Q: The target is the Inhibitor I9 domain-containing protein from Rhizoctonia solani: MTVTAKRYIFTFKDGTKEDSDAAKKAREFIKSQGGKIVHDYGETGFSAEVPINQVNITSCFASNDLADAVEAVEEDGVVTTQ

The starting binder is: SLHLNYDRPNLSPTDAYRAIGELRDMANRLSPSGPEELLALIREYLKAVAKMEDERVAKDARRQLLKVYKSVLRFRAAQ

Computed backbone of the complex, before any changes:
């Protein structure tokens, strides 16, 4: 078994609208990294799975398209091959 | 008391809102030693409510759960 992706929960800053440019940029950045949105939490955030060979999401989210909307990133598990 | 039974097919709306209330109360009484277990528990409830049959209740429950989750994250960051 090999870890291929990590699952994360992304929280939005207070006042972020679900359909705002900042929220859209955050989701599009995750997709640009080969990630998949797993759950939509509306104006409060979202969860996603992101391949492990991409940018370290938890350490650099303030320096990319997540920065305008995202307050925190928390790991929620891993995805493995069978 | 809070219980998740992974063998049950769905969390009822009544149980979901009761759990949210209890999780919010736990968040309001956190000590410096408590946030990680509460964060993990909330993550499990986020997964459980995603399986609920009533989509409107599931969406509402997810939003309320994440609000509690954010408050616990902020508590941890302030330590």
């Amino acid at each position: 078994m090999t870890v291929t992706a990590k699952r994360y929960i992304f929280t939005f800053k207070d006042g972020t609208k679900e359909d705002s440019d900042a929220a859209k940029k955050a989701r599009e950045f995750i997709k640009s990294q080969g990630g998949k949105i797993v759950h939509d939490y509306g104006e409060t955030g979202f969860s996603a799975e992101v391949p492990i060979n991409q940018v370290n999401i938890t350490s650099c989210f303030a320096s990319n398209d997540l920065a305008d909307a995202v307050e925190a990133v928390e790991e929620d598990g891993v995805v493995t091959t069978q | 008391s809070l219980h998740l039974n992974y063998d049950r097919p769905n969390l009822s709306p009544t149980d979901a809102y009761r759990a949210i209330g209890e999780l919010r109360d736990m968040a309001n009484r956190l000590s410096p030693s408590g946030p990680e277990e509460l964060l993990a528990l909330i993550r499990e409830y986020l997964k459980a409510v995603a399986k609920m049959e009533d989509e409107r209740v599931a969406k509402d429950a997810r939003r309320q759960l994440l609000k509690v989750y954010k408050s616990v994250l902020r508590f941890r960051a302030a330590q």

A: All structures and mutation effects here come from computational predictions, not measurements.

Q: In the binder's third helix, Lys70 touches target Thr11, hydrogen-bonds to the Phe12 backbone and pairs with Asp14. Binder Arg74 forms salt bridges with target Asp14 and Glu71. Is binding better after K70E/R74A, or not?

A: It's predicted to be far worse, with no reliable placement for the binder. Removing positive charges and adding a negative one probably clashes with this acidic patch, though this mutant can't separate the two mutations.

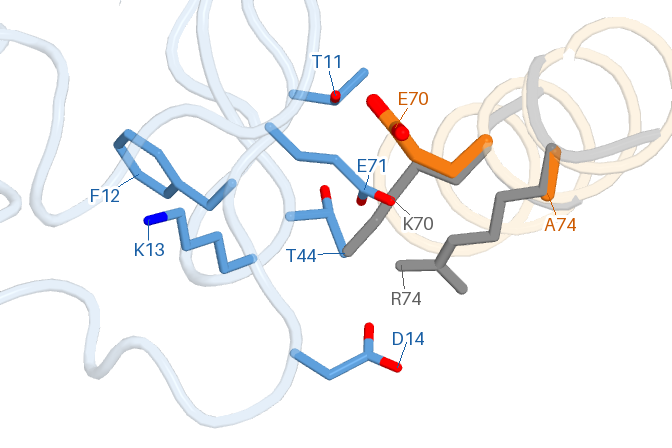
K70E/R74A on the earlier pose near target Thr11, Phe12, Asp14 and Glu71, with old side chains gray, new ones orange and target residues blue. Each close-up shows one of several predicted models, with close polar atoms joined by dashes; the text goes by what most predictions agree on, which may be fewer bonds.

Q: Binder Arg62 lies against target Tyr41 and hydrogen-bonds to the Asp40 backbone. Is R62I bad news for binding?

A: Yes, the prediction is much worse. Isoleucine keeps the Tyr41 contact, but the hydrogen bond and several contacts along the third helix disappear. Its short, branched shape may fit poorly here.

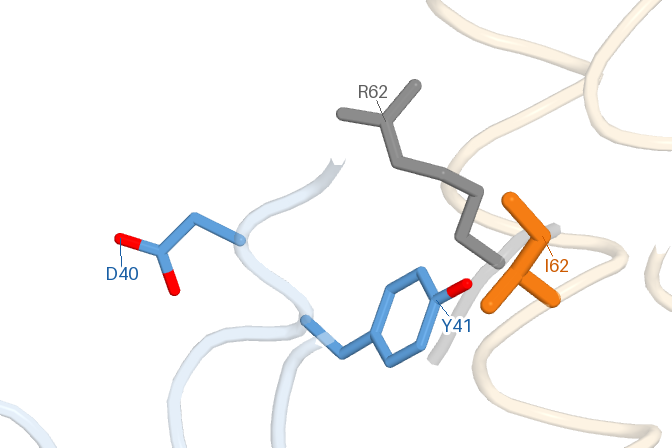
R62I beside target Asp40 and Tyr41.

Q: Binder Leu66, in the same helix, rests on target Tyr41, Thr44 and Gly45. L66M: keep or toss?

A: Keep; predicted binding improves, making this the best design so far. Met66 touches target Thr11 and Thr44, and binder Tyr69 also reaches Thr11. A flexible, unbranched hydrophobic chain may follow the target's strands more closely.

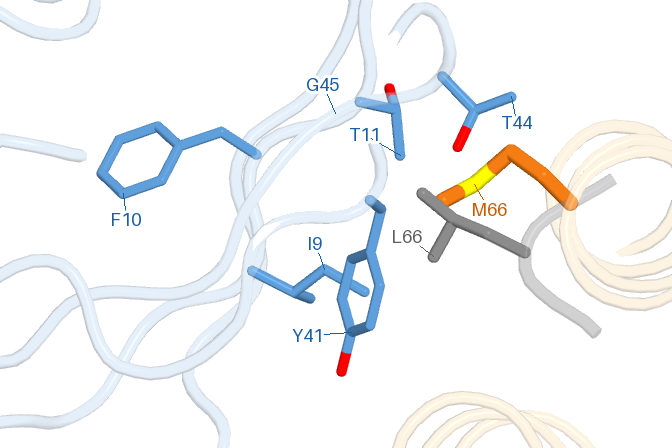
L66M among target Thr11, Tyr41, Thr44 and Gly45.

Q: Binder Pro9 sits in a loop with no lasting target contact. Would P9N give me a better binder than I have now?

A: No, an equivalent one is predicted. Asparagine makes no lasting contact either, which probably explains the tie. Proline stays.

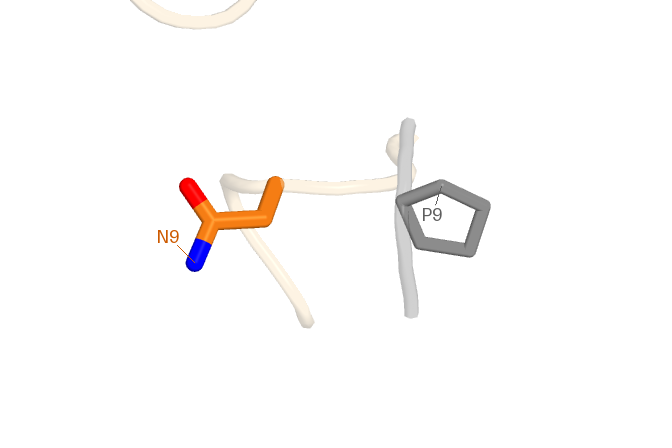
P9N with the old binder overlaid on the new pose and no target residue nearby.

Q: Does R74N, replacing the binder arginine that pairs with target Asp14 and Glu71, represent an improvement?

A: No; computed binding is neither better nor worse, so Arg74 stays. Asparagine only grazes those acids, while binder Arg62 and Arg63 gain contacts. The lost salt bridges seem dispensable, or are compensated for.

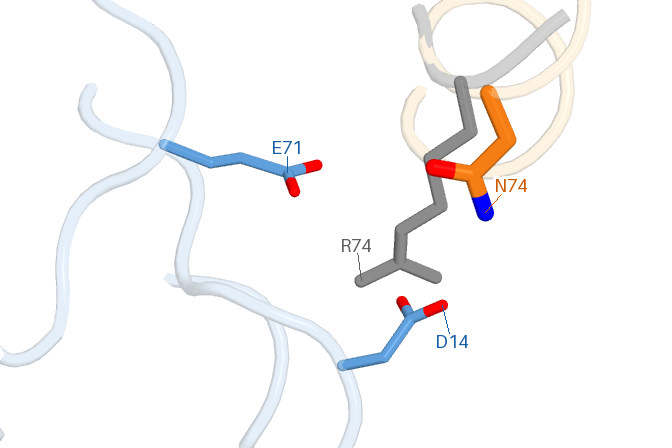
R74N near target Asp14 and Glu71, with the old binder overlaid on the new pose.

Q: Binder Tyr69, in the third helix, leans on target Ile9 and Thr11. Is binding better after Y69A?

A: No, it's predicted to be far worse, and the binding arrangement becomes uncertain. Alanine probably leaves bare the strand surface that the large ring covers.

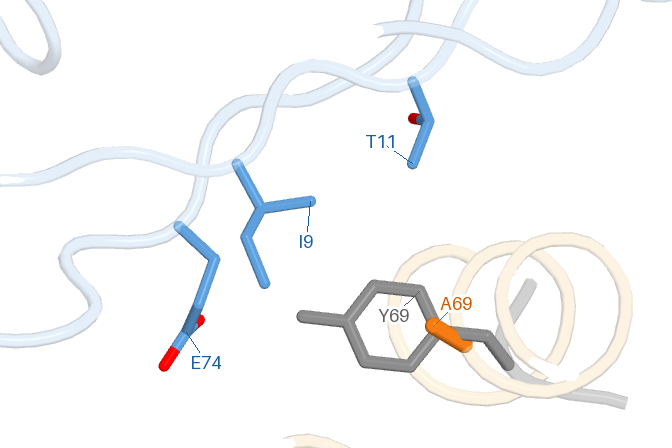
Y69A beside target Ile9, Thr11 and Glu74.

Q: In the binder's second helix, Arg43 touches target Ile9 and forms a salt bridge with Asp76, while binder Leu46 meets target Tyr41. Is R43G/L46F bad news?

A: Yes, expected binding drops sharply, and no dependable pose emerges. Glycine removes a side chain and may loosen the helix, while phenylalanine may crowd Tyr41. Either or both could be responsible.

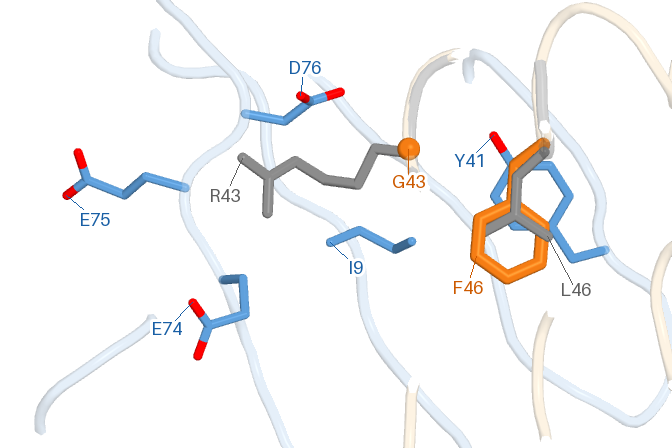
R43G/L46F on the earlier pose near target Ile9, Tyr41 and Asp76.

Q: R43K changes only that arginine against target Ile9 and Asp76. Keep or toss?

A: Either; predicted binding is about the same, and Arg43 stays. Lysine touches both residues and trades the salt bridge for a hydrogen bond to the target's Glu75 backbone. Either long, positive side chain seems to serve.

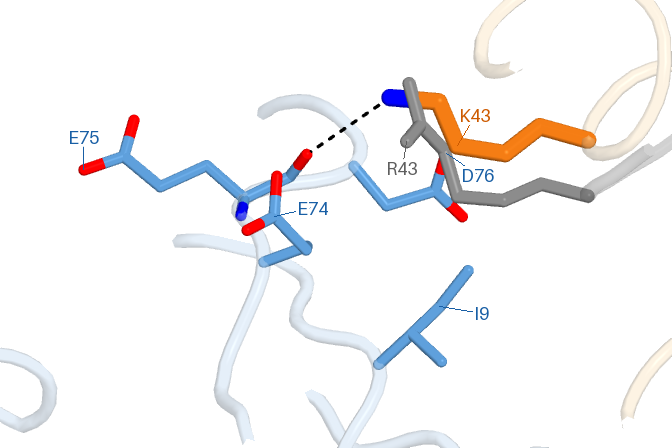
R43K beside target Ile9, Glu75 and Asp76.

Q: Binder Lys70 now pairs with target Asp14 and Glu71 and hydrogen-bonds to the Phe12 backbone. Would K70D give me a better binder?

A: No, a far worse one is predicted, without a trustworthy pose. Aspartate's side chain can't donate that hydrogen bond and probably repels both acids. Since R74N is tolerated, position 70 is also the likelier culprit in K70E/R74A.

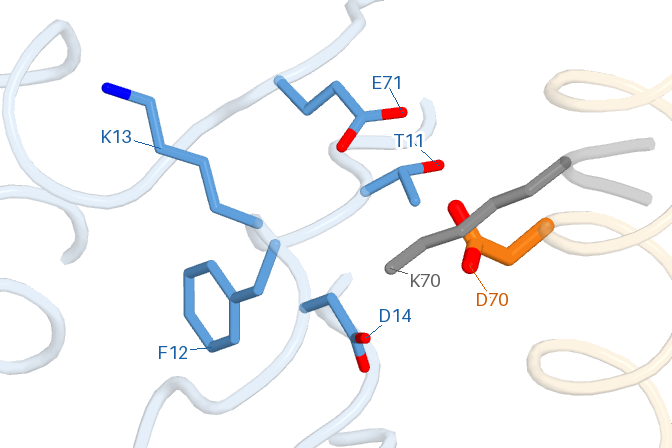
K70D near target Phe12, Asp14 and Glu71.

Q: Binder Lys47, in the second helix, touches target His39 and pairs with Asp76. Binder Lys51, in a loop, has no consistent target contact. Does K47H/K51P represent an improvement?

A: Yes, a predicted improvement, and it becomes the best design so far. His47 hydrogen-bonds to target Asp76, while Pro51 stays out of regular contact. Binder Glu44 no longer sits close to Asp76, perhaps easing repulsion, and proline may stiffen the loop. Neither mutation can be credited alone.

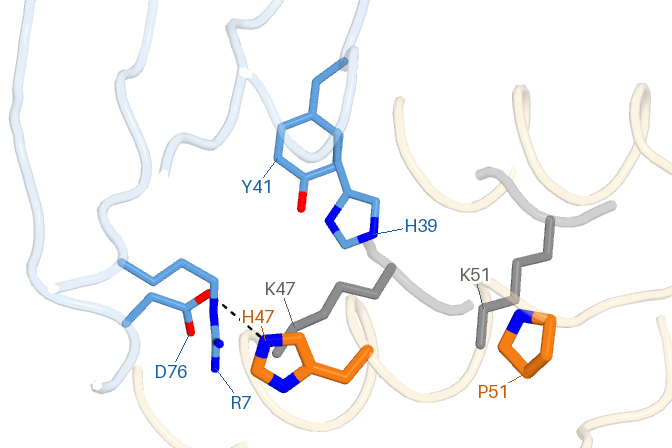
K47H/K51P with target Arg7, His39, Tyr41 and Asp76.

Q: Binder Met66 now nestles among target Ile9, Thr11, Tyr41 and Thr44. Is binding better after M66Q, or not?

A: It's computed to be much worse. Glutamine hydrogen-bonds to Thr11 and the Thr44 backbone but loses Ile9 and Tyr41, and binder Tyr69 also leaves Ile9. Polar bonds apparently can't replace that hydrophobic packing.

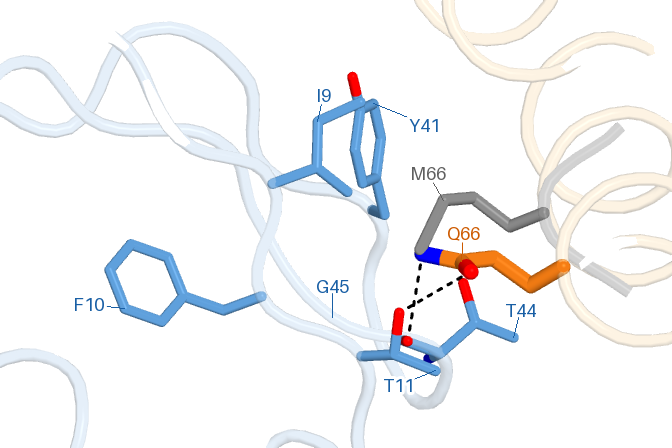
M66Q among target Ile9, Thr11, Tyr41 and Thr44.

Q: Binder Leu73, late in the third helix, touches target Glu74. Is L73F bad news?

A: Yes, predicted binding is far worse. Phenylalanine reaches target Ala72 as well as Glu74, but binder Tyr69 loses target Ile9 and Glu74, and binder His47 loses its hydrogen bond. The bulkier ring may disturb the wider fit.

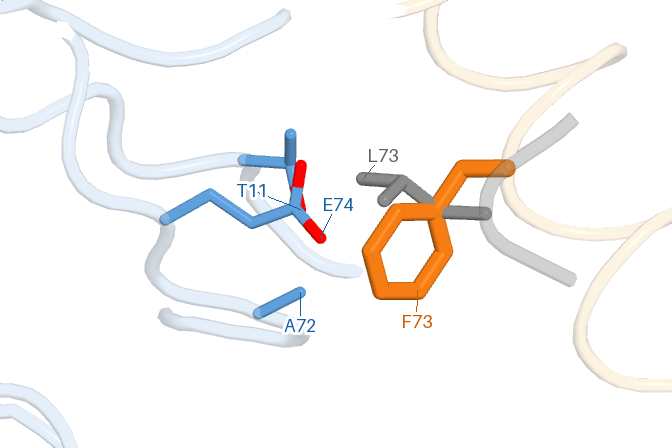
L73F beside target Thr11, Ala72 and Glu74.

Q: Binder Arg63, also in that helix, forms salt bridges with target Glu18 and Glu43. R63K: keep or toss?

A: Either; modelled binding is essentially unaffected, so Arg63 stays. Lysine keeps only the Glu43 bridge, suggesting that the one to Glu18 adds little.

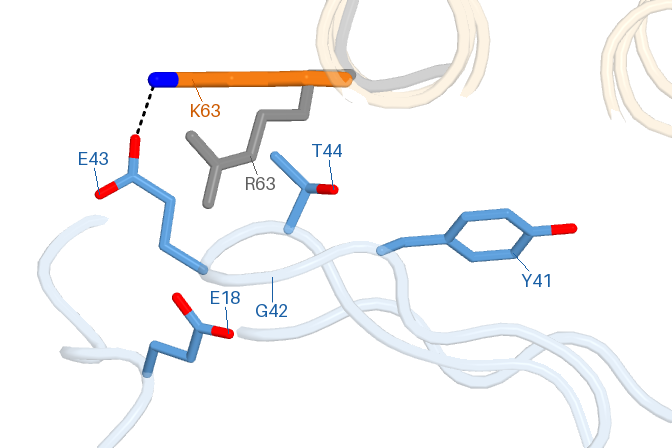
R63K near target Glu18 and Glu43.

Q: Binder Arg62 now just lies against target Tyr41. Would R62M give me a better binder?

A: Yes, a better one is predicted, and this mutant becomes the best design so far. Methionine touches target His39 as well as Tyr41. Long and unbranched like arginine, it may cover these rings better than isoleucine can, although R62I belongs to an earlier background.

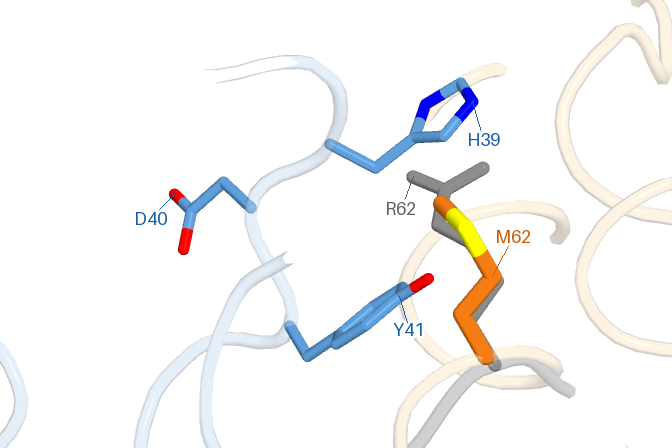
R62M beside target His39, Asp40 and Tyr41.

Q: Binder Lys59, early in the third helix, pairs with target Glu18 and Asp40. Is K59R an improvement?

A: No; expected binding is about level, and Lys59 stays. Arginine merely brushes Glu18, so those salt bridges may contribute little.

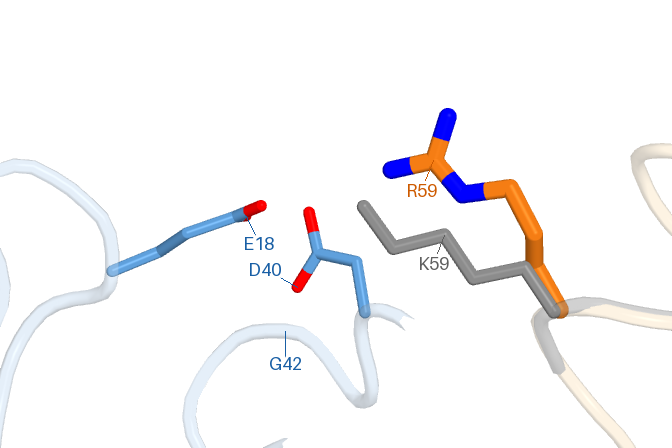
K59R near target Glu18, Asp40 and Gly42.

Q: Binder Ala50, at the end of the second helix, sits against target His39. Is binding better after A50N?

A: No, it's predicted to be worse. Asparagine holds no stable target contact, though binder His47 gains packing against target Asp76. A larger, polar side chain may not fit where alanine's methyl group does.

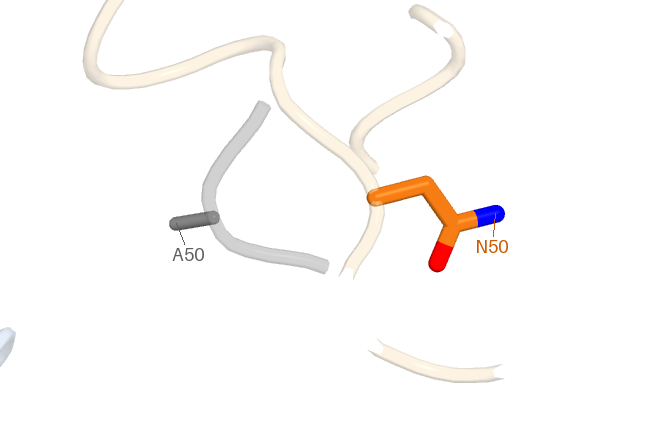
A50N with the old binder overlaid on the new pose and no target residue close enough to show.

Q: Which design is best overall?

A: The one carrying K47H/K51P/R62M/L66M. It is predicted to bind far better than the start, with a confidently modelled interface: SLHLNYDRPNLSPTDAYRAIGELRDMANRLSPSGPEELLALIREYLHAVAPMEDERVAKDAMRQLMKVYKSVLRFRAAQ

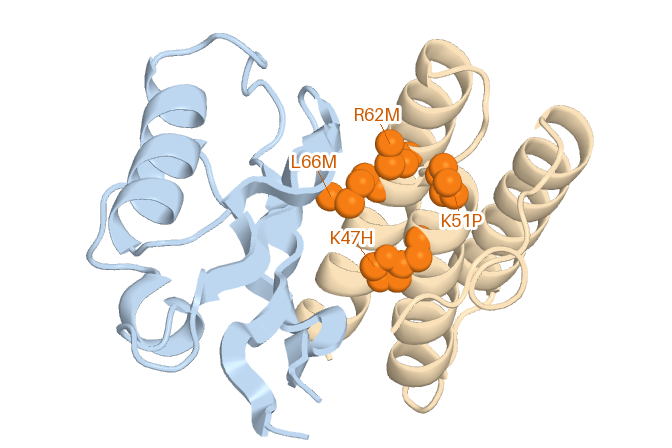
The final complex, with the target pale blue, the binder pale orange and side chains that differ from the start as orange spheres.

Q: What does this target want from a binder?

A: The predictions favor hydrophobic packing across the target's strands: binder Met62 on target His39 and Tyr41, binder Met66 among target Ile9, Thr11, Tyr41 and Thr44, and the ring of binder Tyr69 on target Ile9. Around that core, they favor lysine at binder position 70, facing target Asp14, and accept arginine or lysine at 43, near target Asp76. Binder His47 and Pro51 are favored as a pair, while positions 59, 63 and 74 tolerate K59R, R63K and R74N.

On the binder, they argue against an acid at 70, isoleucine at 62, a polar amide at 50 or 66, alanine at 69, a bulky ring at 73, and the R43G/L46F combination.